The starting design is a 65-residue minibinder whose two helices lie against a largely helical face of a thioredoxin domain-containing protein from Streptomyces. All structures and binding effects here are model predictions, so experiments might show something different.

Target sequence: MSDSTITPASPVVLEAWFDLQCPDCFQALDDVRALREKYGDRIDVQLRHFPLEKNKHAYAAAQAAEEAAEQGKDWPYVEALLARTADLRDRGEPVLLEVAAELGLDAEEFDTALIDGRHLLTVDADQAEGKAIKVTGTPTYVVAGERLDGGKSQEGLRARIEEIVDRLLAGDAAY

Starting binder sequence: SSARIREEARPFFYGLFQLYLYFRRRGDDDDDDDDGDNAAREAEMILELLEYFRELFRDYLRRRR

Backbone model:
Amino acid sequence: MSDSTITPASPVVLEAWFDLQCPDCFQALDDVRALREKYGDRIDVQLRHFPLEKNKHAYAAAQAAEEAAEQGKDWPYVEALLARTADLRDRGEPVLLEVAAELGLDAEEFDTALIDGRHLLTVDADQAEGKAIKVTGTPTYVVAGERLDGGKSQEGLRARIEEIVDRLLAGDAAY
Amino acid sequence: SSARIREEARPFFYGLFQLYLYFRRRGDDDDDDDDGDNAAREAEMILELLEYFRELFRDYLRRRR
Repeated sequence: MSDSTITPASPVVLEAWFDLQCPDCFQALDDVRALREKYGDRIDVQLRHFPLEKNKHAYAAAQAAEEAAEQGKDWPYVEALLARTADLRDRGEPVLLEVAAELGLDAEEFDTALIDGRHLLTVDADQAEGKAIKVTGTPTYVVAGERLDGGKSQEGLRARIEEIVDRLLAGDAAY
Repeated sequence: SSARIREEARPFFYGLFQLYLYFRRRGDDDDDDDDGDNAAREAEMILELLEYFRELFRDYLRRRR
């Protein structure tokens, strides 16, 4: 532990359980950006899908994010889409395609993926796991097996995440 | 055209997705009663239909190229 330039063999995984129509998840992007800036390659923020039943377009949005990830633009797509949650609520699938076009994705393949449901099982498996670990709202974070609800203040939630990550990085030889 | 076929397929797949979600949500009952089991079976059948029609749809679009 005397050399702060030595990083662990694998990053700390932070699961971000998001609904992509949820405005609170847009607010959570500030924390995601801050955590990435602070920890760099020592943290891996992974999107996990938890589309809420009340959000009519969230399931389609999750599938869209999976297609964007397959085309190499996972977090850029998620961030751009979350900036438009009211528009997504009101207009639905056209917004998903507009964001894909803004990012230069393959529009024809993207539209085909939204129609044919090729990412359905991935989204479904995430939602099922989220229910099994008692995710009930979004955003919810999971790190080192600890589930942290997005209902706490952003300052308190990020500070708690940092506490856990710092502890894991300080003890990385045991992992 | 490819655009016309997509516009015709879109409401069809959307309808199947909504039906899948309807039965999947009813099948999420942890109590494992007969209604939950039947809904889970219906959701599985719809998923099989989705996979079948996805293959036909992608096959058609591929030939359109």

On the binder's first helix, Arg6 forms salt bridges with target Glu108 and Asp111, Arg10 with target Glu93 and Asp111, Arg24 with target Asp124, and Arg25 with target Glu53. Between them, binder Phe13, Phe17, Tyr20 and Leu21 rest on the target surface. On the second helix, Arg54 hydrogen-bonds to the backbone of target Asp116 and Gly117, while Phe57 covers target Thr112, Ile115 and Asp116.

Each design below substitutes binder residues in the baseline, the best design so far, and is compared with it.

Q: Does p.Asp35Glu make this a weaker binder?

A: No, predicted binding is about equivalent. Position 35, on the second helix, has no lasting contact with the target before or after, so lengthening the acidic side chain has little to act on. The baseline stays.

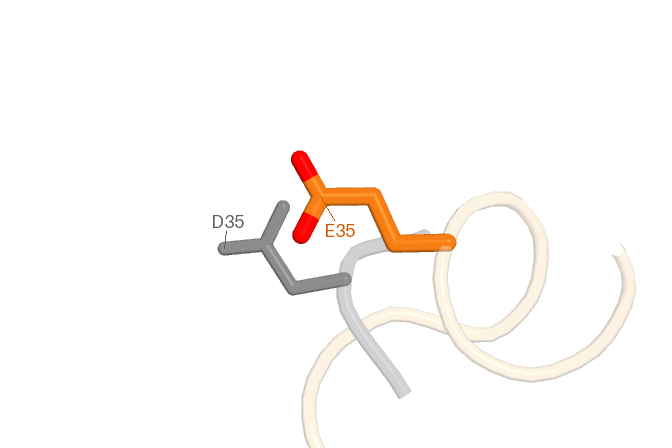
Binder p.Asp35Glu, with the old side chain gray and the new one orange; target residues, blue in close-ups, are too distant to appear. The close-ups each come from a single predicted structure, whose polar contacts are dashed; only those that persist from model to model count as bonds in the text.

Q: Should p.Arg6Lys, p.Arg10Tyr and p.Arg54Lys together be considered a gain-of-binding design?

A: No, predicted binding falls sharply, and the model cannot place the binder reliably. Binder Arg6 and Arg10 pair with the acidic patch around target Asp111, and Arg54 binds the target backbone. Lysine keeps the charge but lacks arginine's broad hydrogen-bonding head, while tyrosine drops the charge altogether. Any of these losses could contribute, and none is kept.

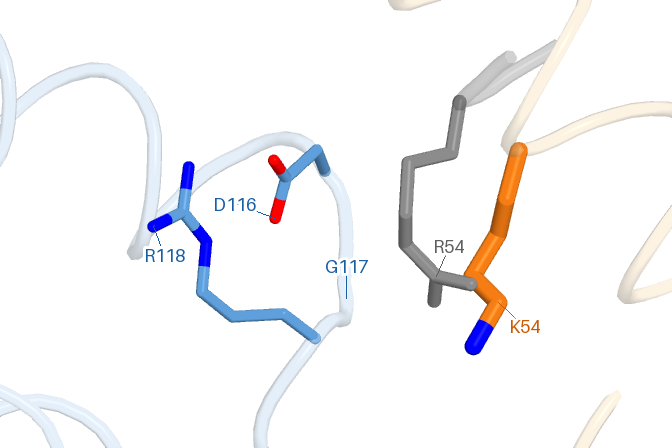
Binder p.Arg54Lys with target Asp116, Gly117 and Arg118.

Q: If the binder carried p.Ala9Val, p.Arg25Lys and p.Arg58Pro, would its binding get stronger?

A: No, it is predicted to weaken greatly, with no dependable pose. In the baseline, Ala9 grazes target Ile115, Arg25 pairs with target Glu53, and Arg58 sits near the like charge of target Arg118. Proline removes that potential repulsion but tends to break helices. It is a plausible culprit, though the other substitutions cannot be cleared. The design is set aside.

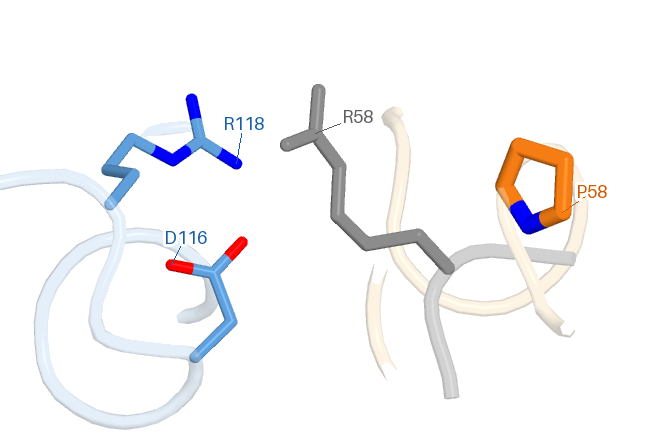
Binder p.Arg58Pro with target Asp116 and Arg118.

Q: Does p.Arg54Phe alone weaken the binder?

A: Yes, predicted binding is weaker and the pose becomes uncertain. Binder Arg54 lies against target Asp116 and Arg118 while hydrogen-bonding to the backbone of Asp116 and Gly117. A phenyl ring offers bulk but no hydrogen-bond donor, which suggests that this site needs more than packing. Arg54 stays.

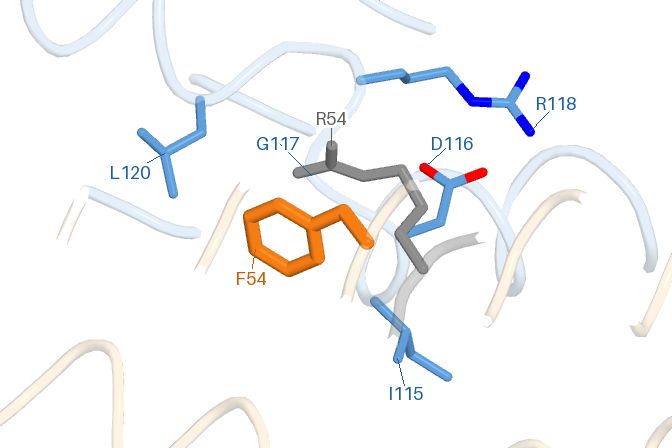
Binder p.Arg54Phe with target Ile115, Asp116, Gly117, Arg118 and Leu120.

Q: Do p.Ala9Asp, p.Arg10Gln and p.Asp28Trp amount to a gain of binding?

A: No, they bring a large predicted loss and no trustworthy placement. Glutamine cannot reproduce the salt bridges from binder Arg10 to target Glu93 and Asp111, and Asp9 adds negative charge near an already acidic surface. Binder Asp28 has no stable target contact in this baseline. The substitutions' separate effects are unknown, and all are dropped.

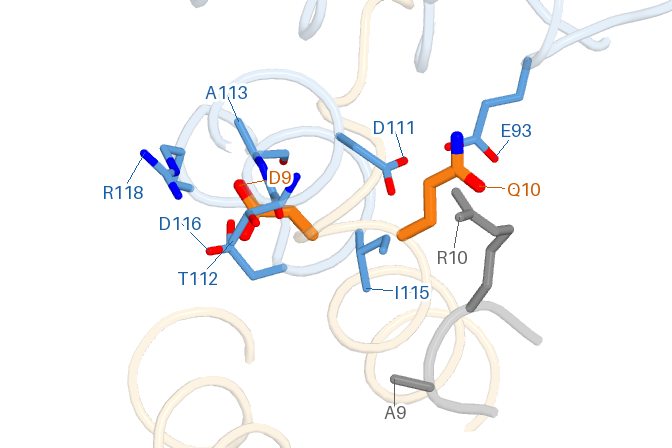
Binder p.Arg10Gln and p.Ala9Asp laid onto the baseline pose, with target residues including Glu93, Asp111, Ile115 and Asp116.

Q: Would binding strengthen with p.Ser2Val, p.Arg10His and p.Phe57Met?

A: No, the model expects much weaker binding and finds no convincing pose. Binder Ser2 only brushes target Glu108, but the other positions are well engaged. Histidine is shorter than Arg10 and mostly neutral, and methionine replaces the flat ring that covers target Thr112, Ile115 and Asp116. Both charge pairing and packing may suffer. The baseline is unchanged.

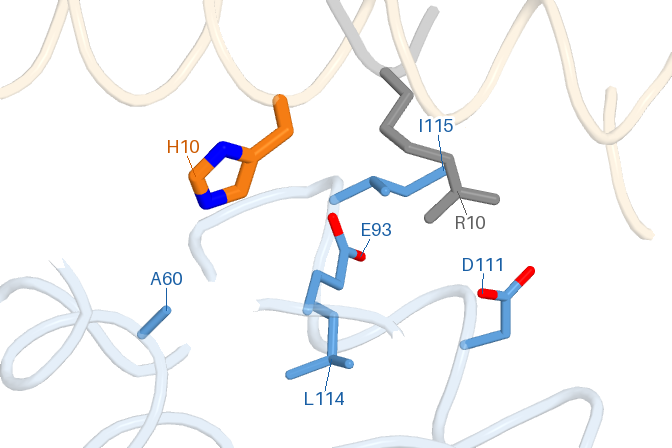
Binder p.Arg10His with target Ala60, Glu93, Asp111, Leu114 and Ile115.

Q: Is the binder weaker with p.Arg10Ala, p.Arg24Leu and p.Arg25Asn?

A: Yes, far weaker in the prediction, and its position is unresolved. These neutral side chains cannot maintain the salt bridges to target Glu93, Asp111, Asp124 and Glu53. The first helix probably loses its electrostatic hold at both ends, although no single substitution can be blamed. The arginines stay.

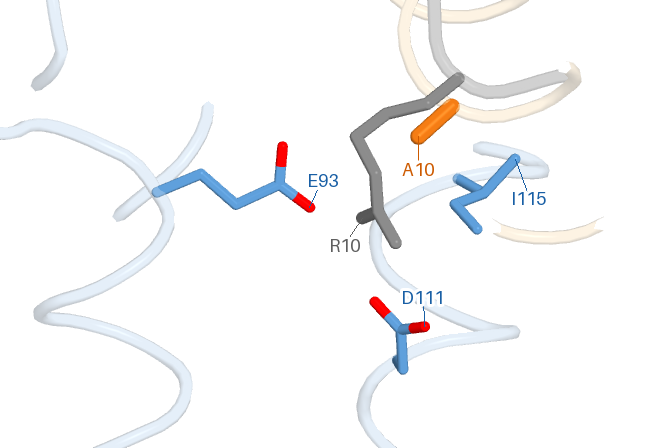
Binder p.Arg10Ala laid onto the baseline pose, with target Glu93, Asp111 and Ile115.

Q: Should p.Gly36Ala count as a gain-of-binding substitution?

A: Yes, it gains predicted binding. Neither residue at position 36 holds a contact with the target, yet the pose shifts. Binder Tyr14 now hydrogen-bonds to target Gln63 and the Leu114 backbone and rests on target Leu120. Binder Arg10 loses its salt bridge to target Asp111, and both Arg10 and Phe13 leave target Ile115. Alanine favors helices more than glycine does, so it may steady the second helix and act indirectly. This design becomes the baseline.

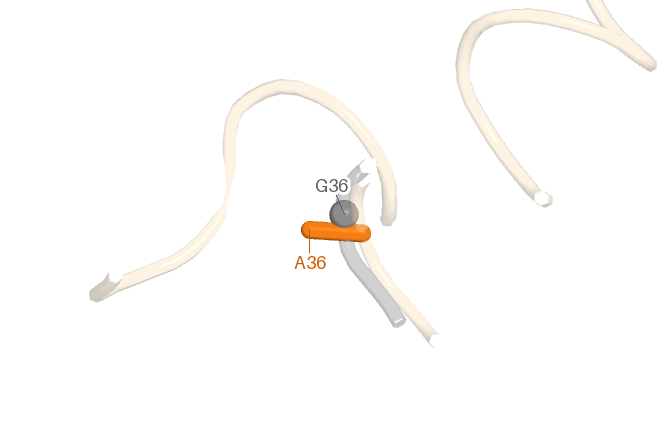
Binder p.Gly36Ala, with the old binder laid onto the new pose and no target residue near enough to draw.

Q: If the binder carried p.Phe17Met, p.Gln18Asp and p.Tyr20Arg, would it bind more strongly?

A: Yes, predicted binding gets stronger, and the pose moves again. Binder Phe17 lay on target Leu120, Leu121 and Asp124, whereas the flexible Met17 settles on Gly117 and Leu120. Binder position 20 trades packing on target Leu121 for a salt bridge to Asp124, and position 18 stays out of contact.

Elsewhere, binder Arg6 gains packing on target Glu108, Asp111 and Thr112, while Tyr14 gives up its new hydrogen bonds and Phe13 leaves target Asp116. The credit cannot be divided among the substitutions, and all enter the baseline.

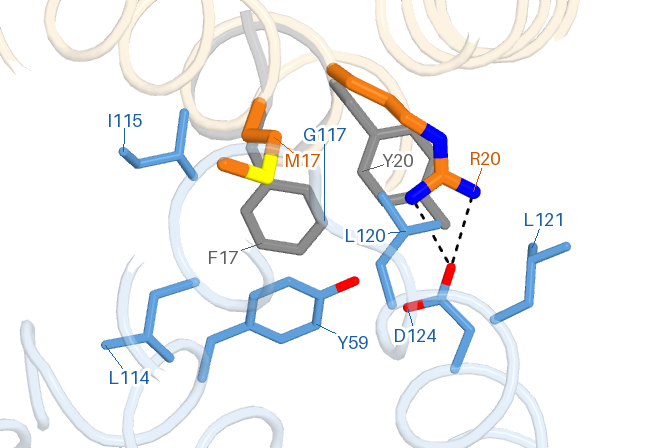
Binder p.Phe17Met and p.Tyr20Arg, with the old binder laid onto the new pose and target residues including Gly117, Leu120, Leu121 and Asp124.

Q: Do p.Arg20Tyr, p.Asp30Ser and p.Leu47Ala make a weaker binder?

A: No, a stronger one, according to the model. The restored Tyr20 exchanges the salt bridge for a hydrogen bond to target Asp124 and also lies across target Leu120 and Leu121. Tyrosine seems suited to this meeting of greasy and acidic surfaces, though its effect is not isolated. Binder Ala47 still touches target Leu121, and loop position 30 remains unengaged.

Binder Phe13 regains target Asp116, and Arg25 regains its salt bridge to target Glu53. Binder Tyr14 loses contact with target Ile115, and Arg24 loses a hydrogen bond to the target Asp124 backbone. All three substitutions are carried forward.

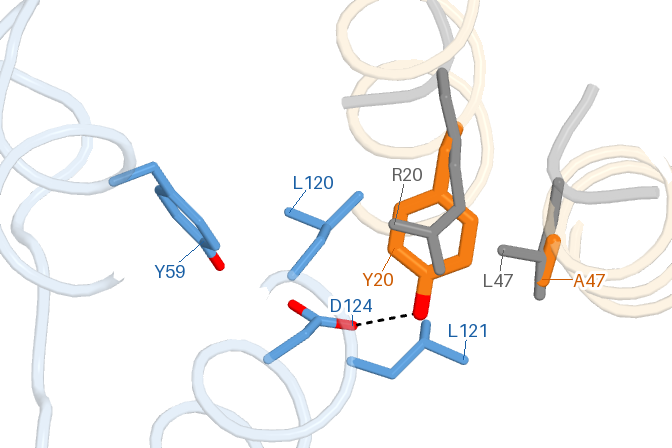
Binder p.Arg20Tyr and p.Leu47Ala with target Tyr59, Leu120, Leu121 and Asp124.

Q: Is p.Leu50Ala a gain-of-binding substitution?

A: No, it loses predicted binding. Binder Leu50, on the second helix, lightly touches target Asp116, Gly117 and Leu120, and alanine does not reach them. Binder Tyr14 picks up target Ile115, but Arg25 loses packing on target Glu53 and Asp28 loses a salt bridge to target Lys131. Leucine may fill space that keeps the helices seated, so a light contact need not be dispensable. Leu50 stays.

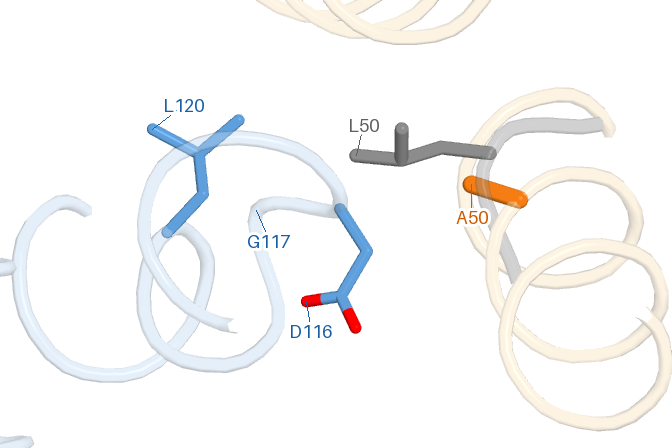
Binder p.Leu50Ala with target Asp116, Gly117 and Leu120.

Q: Would p.Tyr14Arg, p.Arg24Glu and p.Arg54Glu strengthen binding?

A: No, it is expected to weaken greatly. Binder Tyr14 hydrogen-bonds to target Glu93, but Arg14 finds no lasting partner. Glu24 loses the salt bridge to target Asp124 and the hydrogen bond to Gln127, leaving acid facing acid. Glu54 still packs on target Asp116 and Arg118, but exchanges a backbone hydrogen bond for a like-charge encounter with Asp116.

Binder Arg10 also loses its pairing with target Asp111. New contacts, including a salt bridge from binder Arg62 to target Glu109, do not compensate. Charge repulsion is a likely contributor, and the baseline stands.

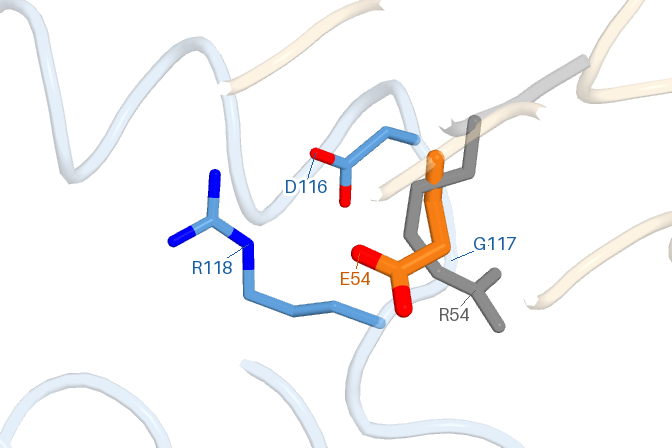
Binder p.Arg54Glu with target Asp116, Gly117 and Arg118.

Q: Does p.Asp29Glu leave the binder weaker?

A: No, modelled binding is about the same. Binder Asp29, at the end of the first helix, has no regular target contact, while the longer glutamate approaches target Glu53. These like charges carry no clear cost, perhaps because water screens them at the interface edge. The substitution is not adopted.

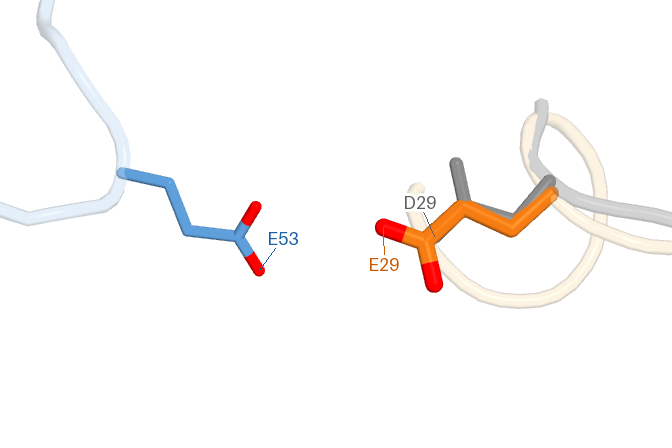
Binder p.Asp29Glu with target Glu53.

Q: Should p.Arg6Tyr be considered a gain of binding?

A: No, the prediction is a loss. Binder Arg6 stretches over target Glu108, Asp111, Thr112 and Ile115 and forms a salt bridge with Asp111. Tyrosine retains only the Ile115 contact, suggesting that this acidic patch prefers a long, positive side chain. Arg6 stays.

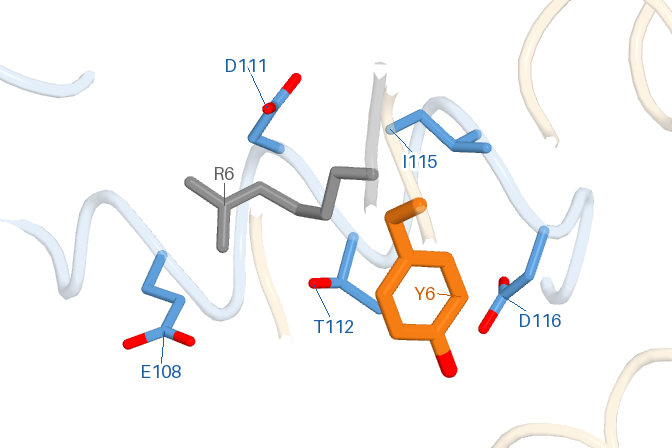
Binder p.Arg6Tyr with target Glu108, Asp111, Thr112, Ile115 and Asp116.

Q: With p.Phe23His, p.Asp31Glu and p.Glu44Arg, would binding get stronger?

A: No, predicted binding stays about level. These positions, on the first helix, loop and second helix respectively, make no persistent target contact in either design. That probably explains why even a charge reversal passes unnoticed. The baseline is retained.

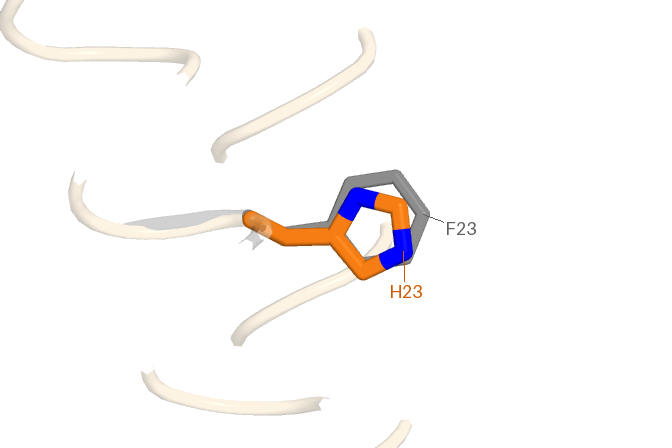
Binder p.Phe23His, with no target residue close enough to show.

Q: Do p.Asp29Glu, p.Met45Leu and p.Leu49Ile weaken the binder?

A: No, it is predicted to be roughly equivalent. Binder Glu29 again approaches target Glu53. The conservative swaps at 45 and 49, on the second helix, engage the target neither before nor after. None is kept.

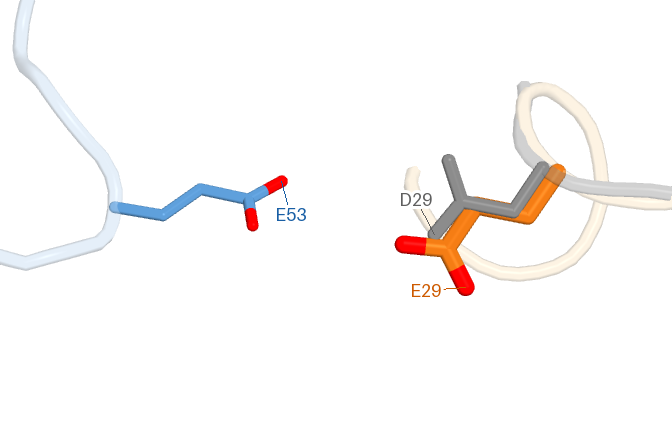
Binder p.Asp29Glu beside target Glu53.

The best design overall carries p.Phe17Met, p.Gln18Asp, p.Asp30Ser, p.Gly36Ala and p.Leu47Ala, with position 20 back at its original tyrosine. Its predicted binding is far better than the starting design's, and its interface is modelled with confidence.

Final binder sequence: SSARIREEARPFFYGLMDLYLYFRRRGDDSDDDDDADNAAREAEMIAELLEYFRELFRDYLRRRR

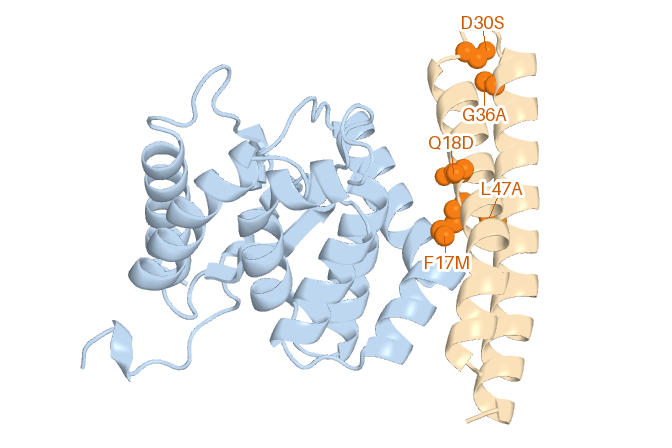
The final complex, with the target pale blue, the binder pale orange and side chains that differ from the start as orange spheres.

The predictions favor a binder that meets this target's acidic residues with arginines: Arg6 and Arg10 at the patch formed by target Asp111 and Glu93, Arg24 at target Asp124, Arg25 at target Glu53, and Arg54 at the target Asp116 backbone. Single substitutions support Arg6 and Arg54, while the case for the others rests on contacts and combined changes. Binder Tyr14 and Asp28 add polar links to target Glu93 and Lys131.

In the middle, the predictions favor nonpolar cover: binder Phe13 and Phe57 over target Ile115, Met17 on target Gly117 and Leu120, Leu21 on target Tyr59, and Tyr20 spanning the target's Leu120, Leu121 and Asp124. Alanine suffices at binder position 47, leucine is preferred to alanine at 50, and alanine to glycine at 36. The predictions argue against aromatic replacements for Arg6 or Arg54 and against shrinking Leu50. Less directly, they also disfavor removing Arg10's charge, placing acids opposite target Asp116 and Asp124, and putting proline in the second helix.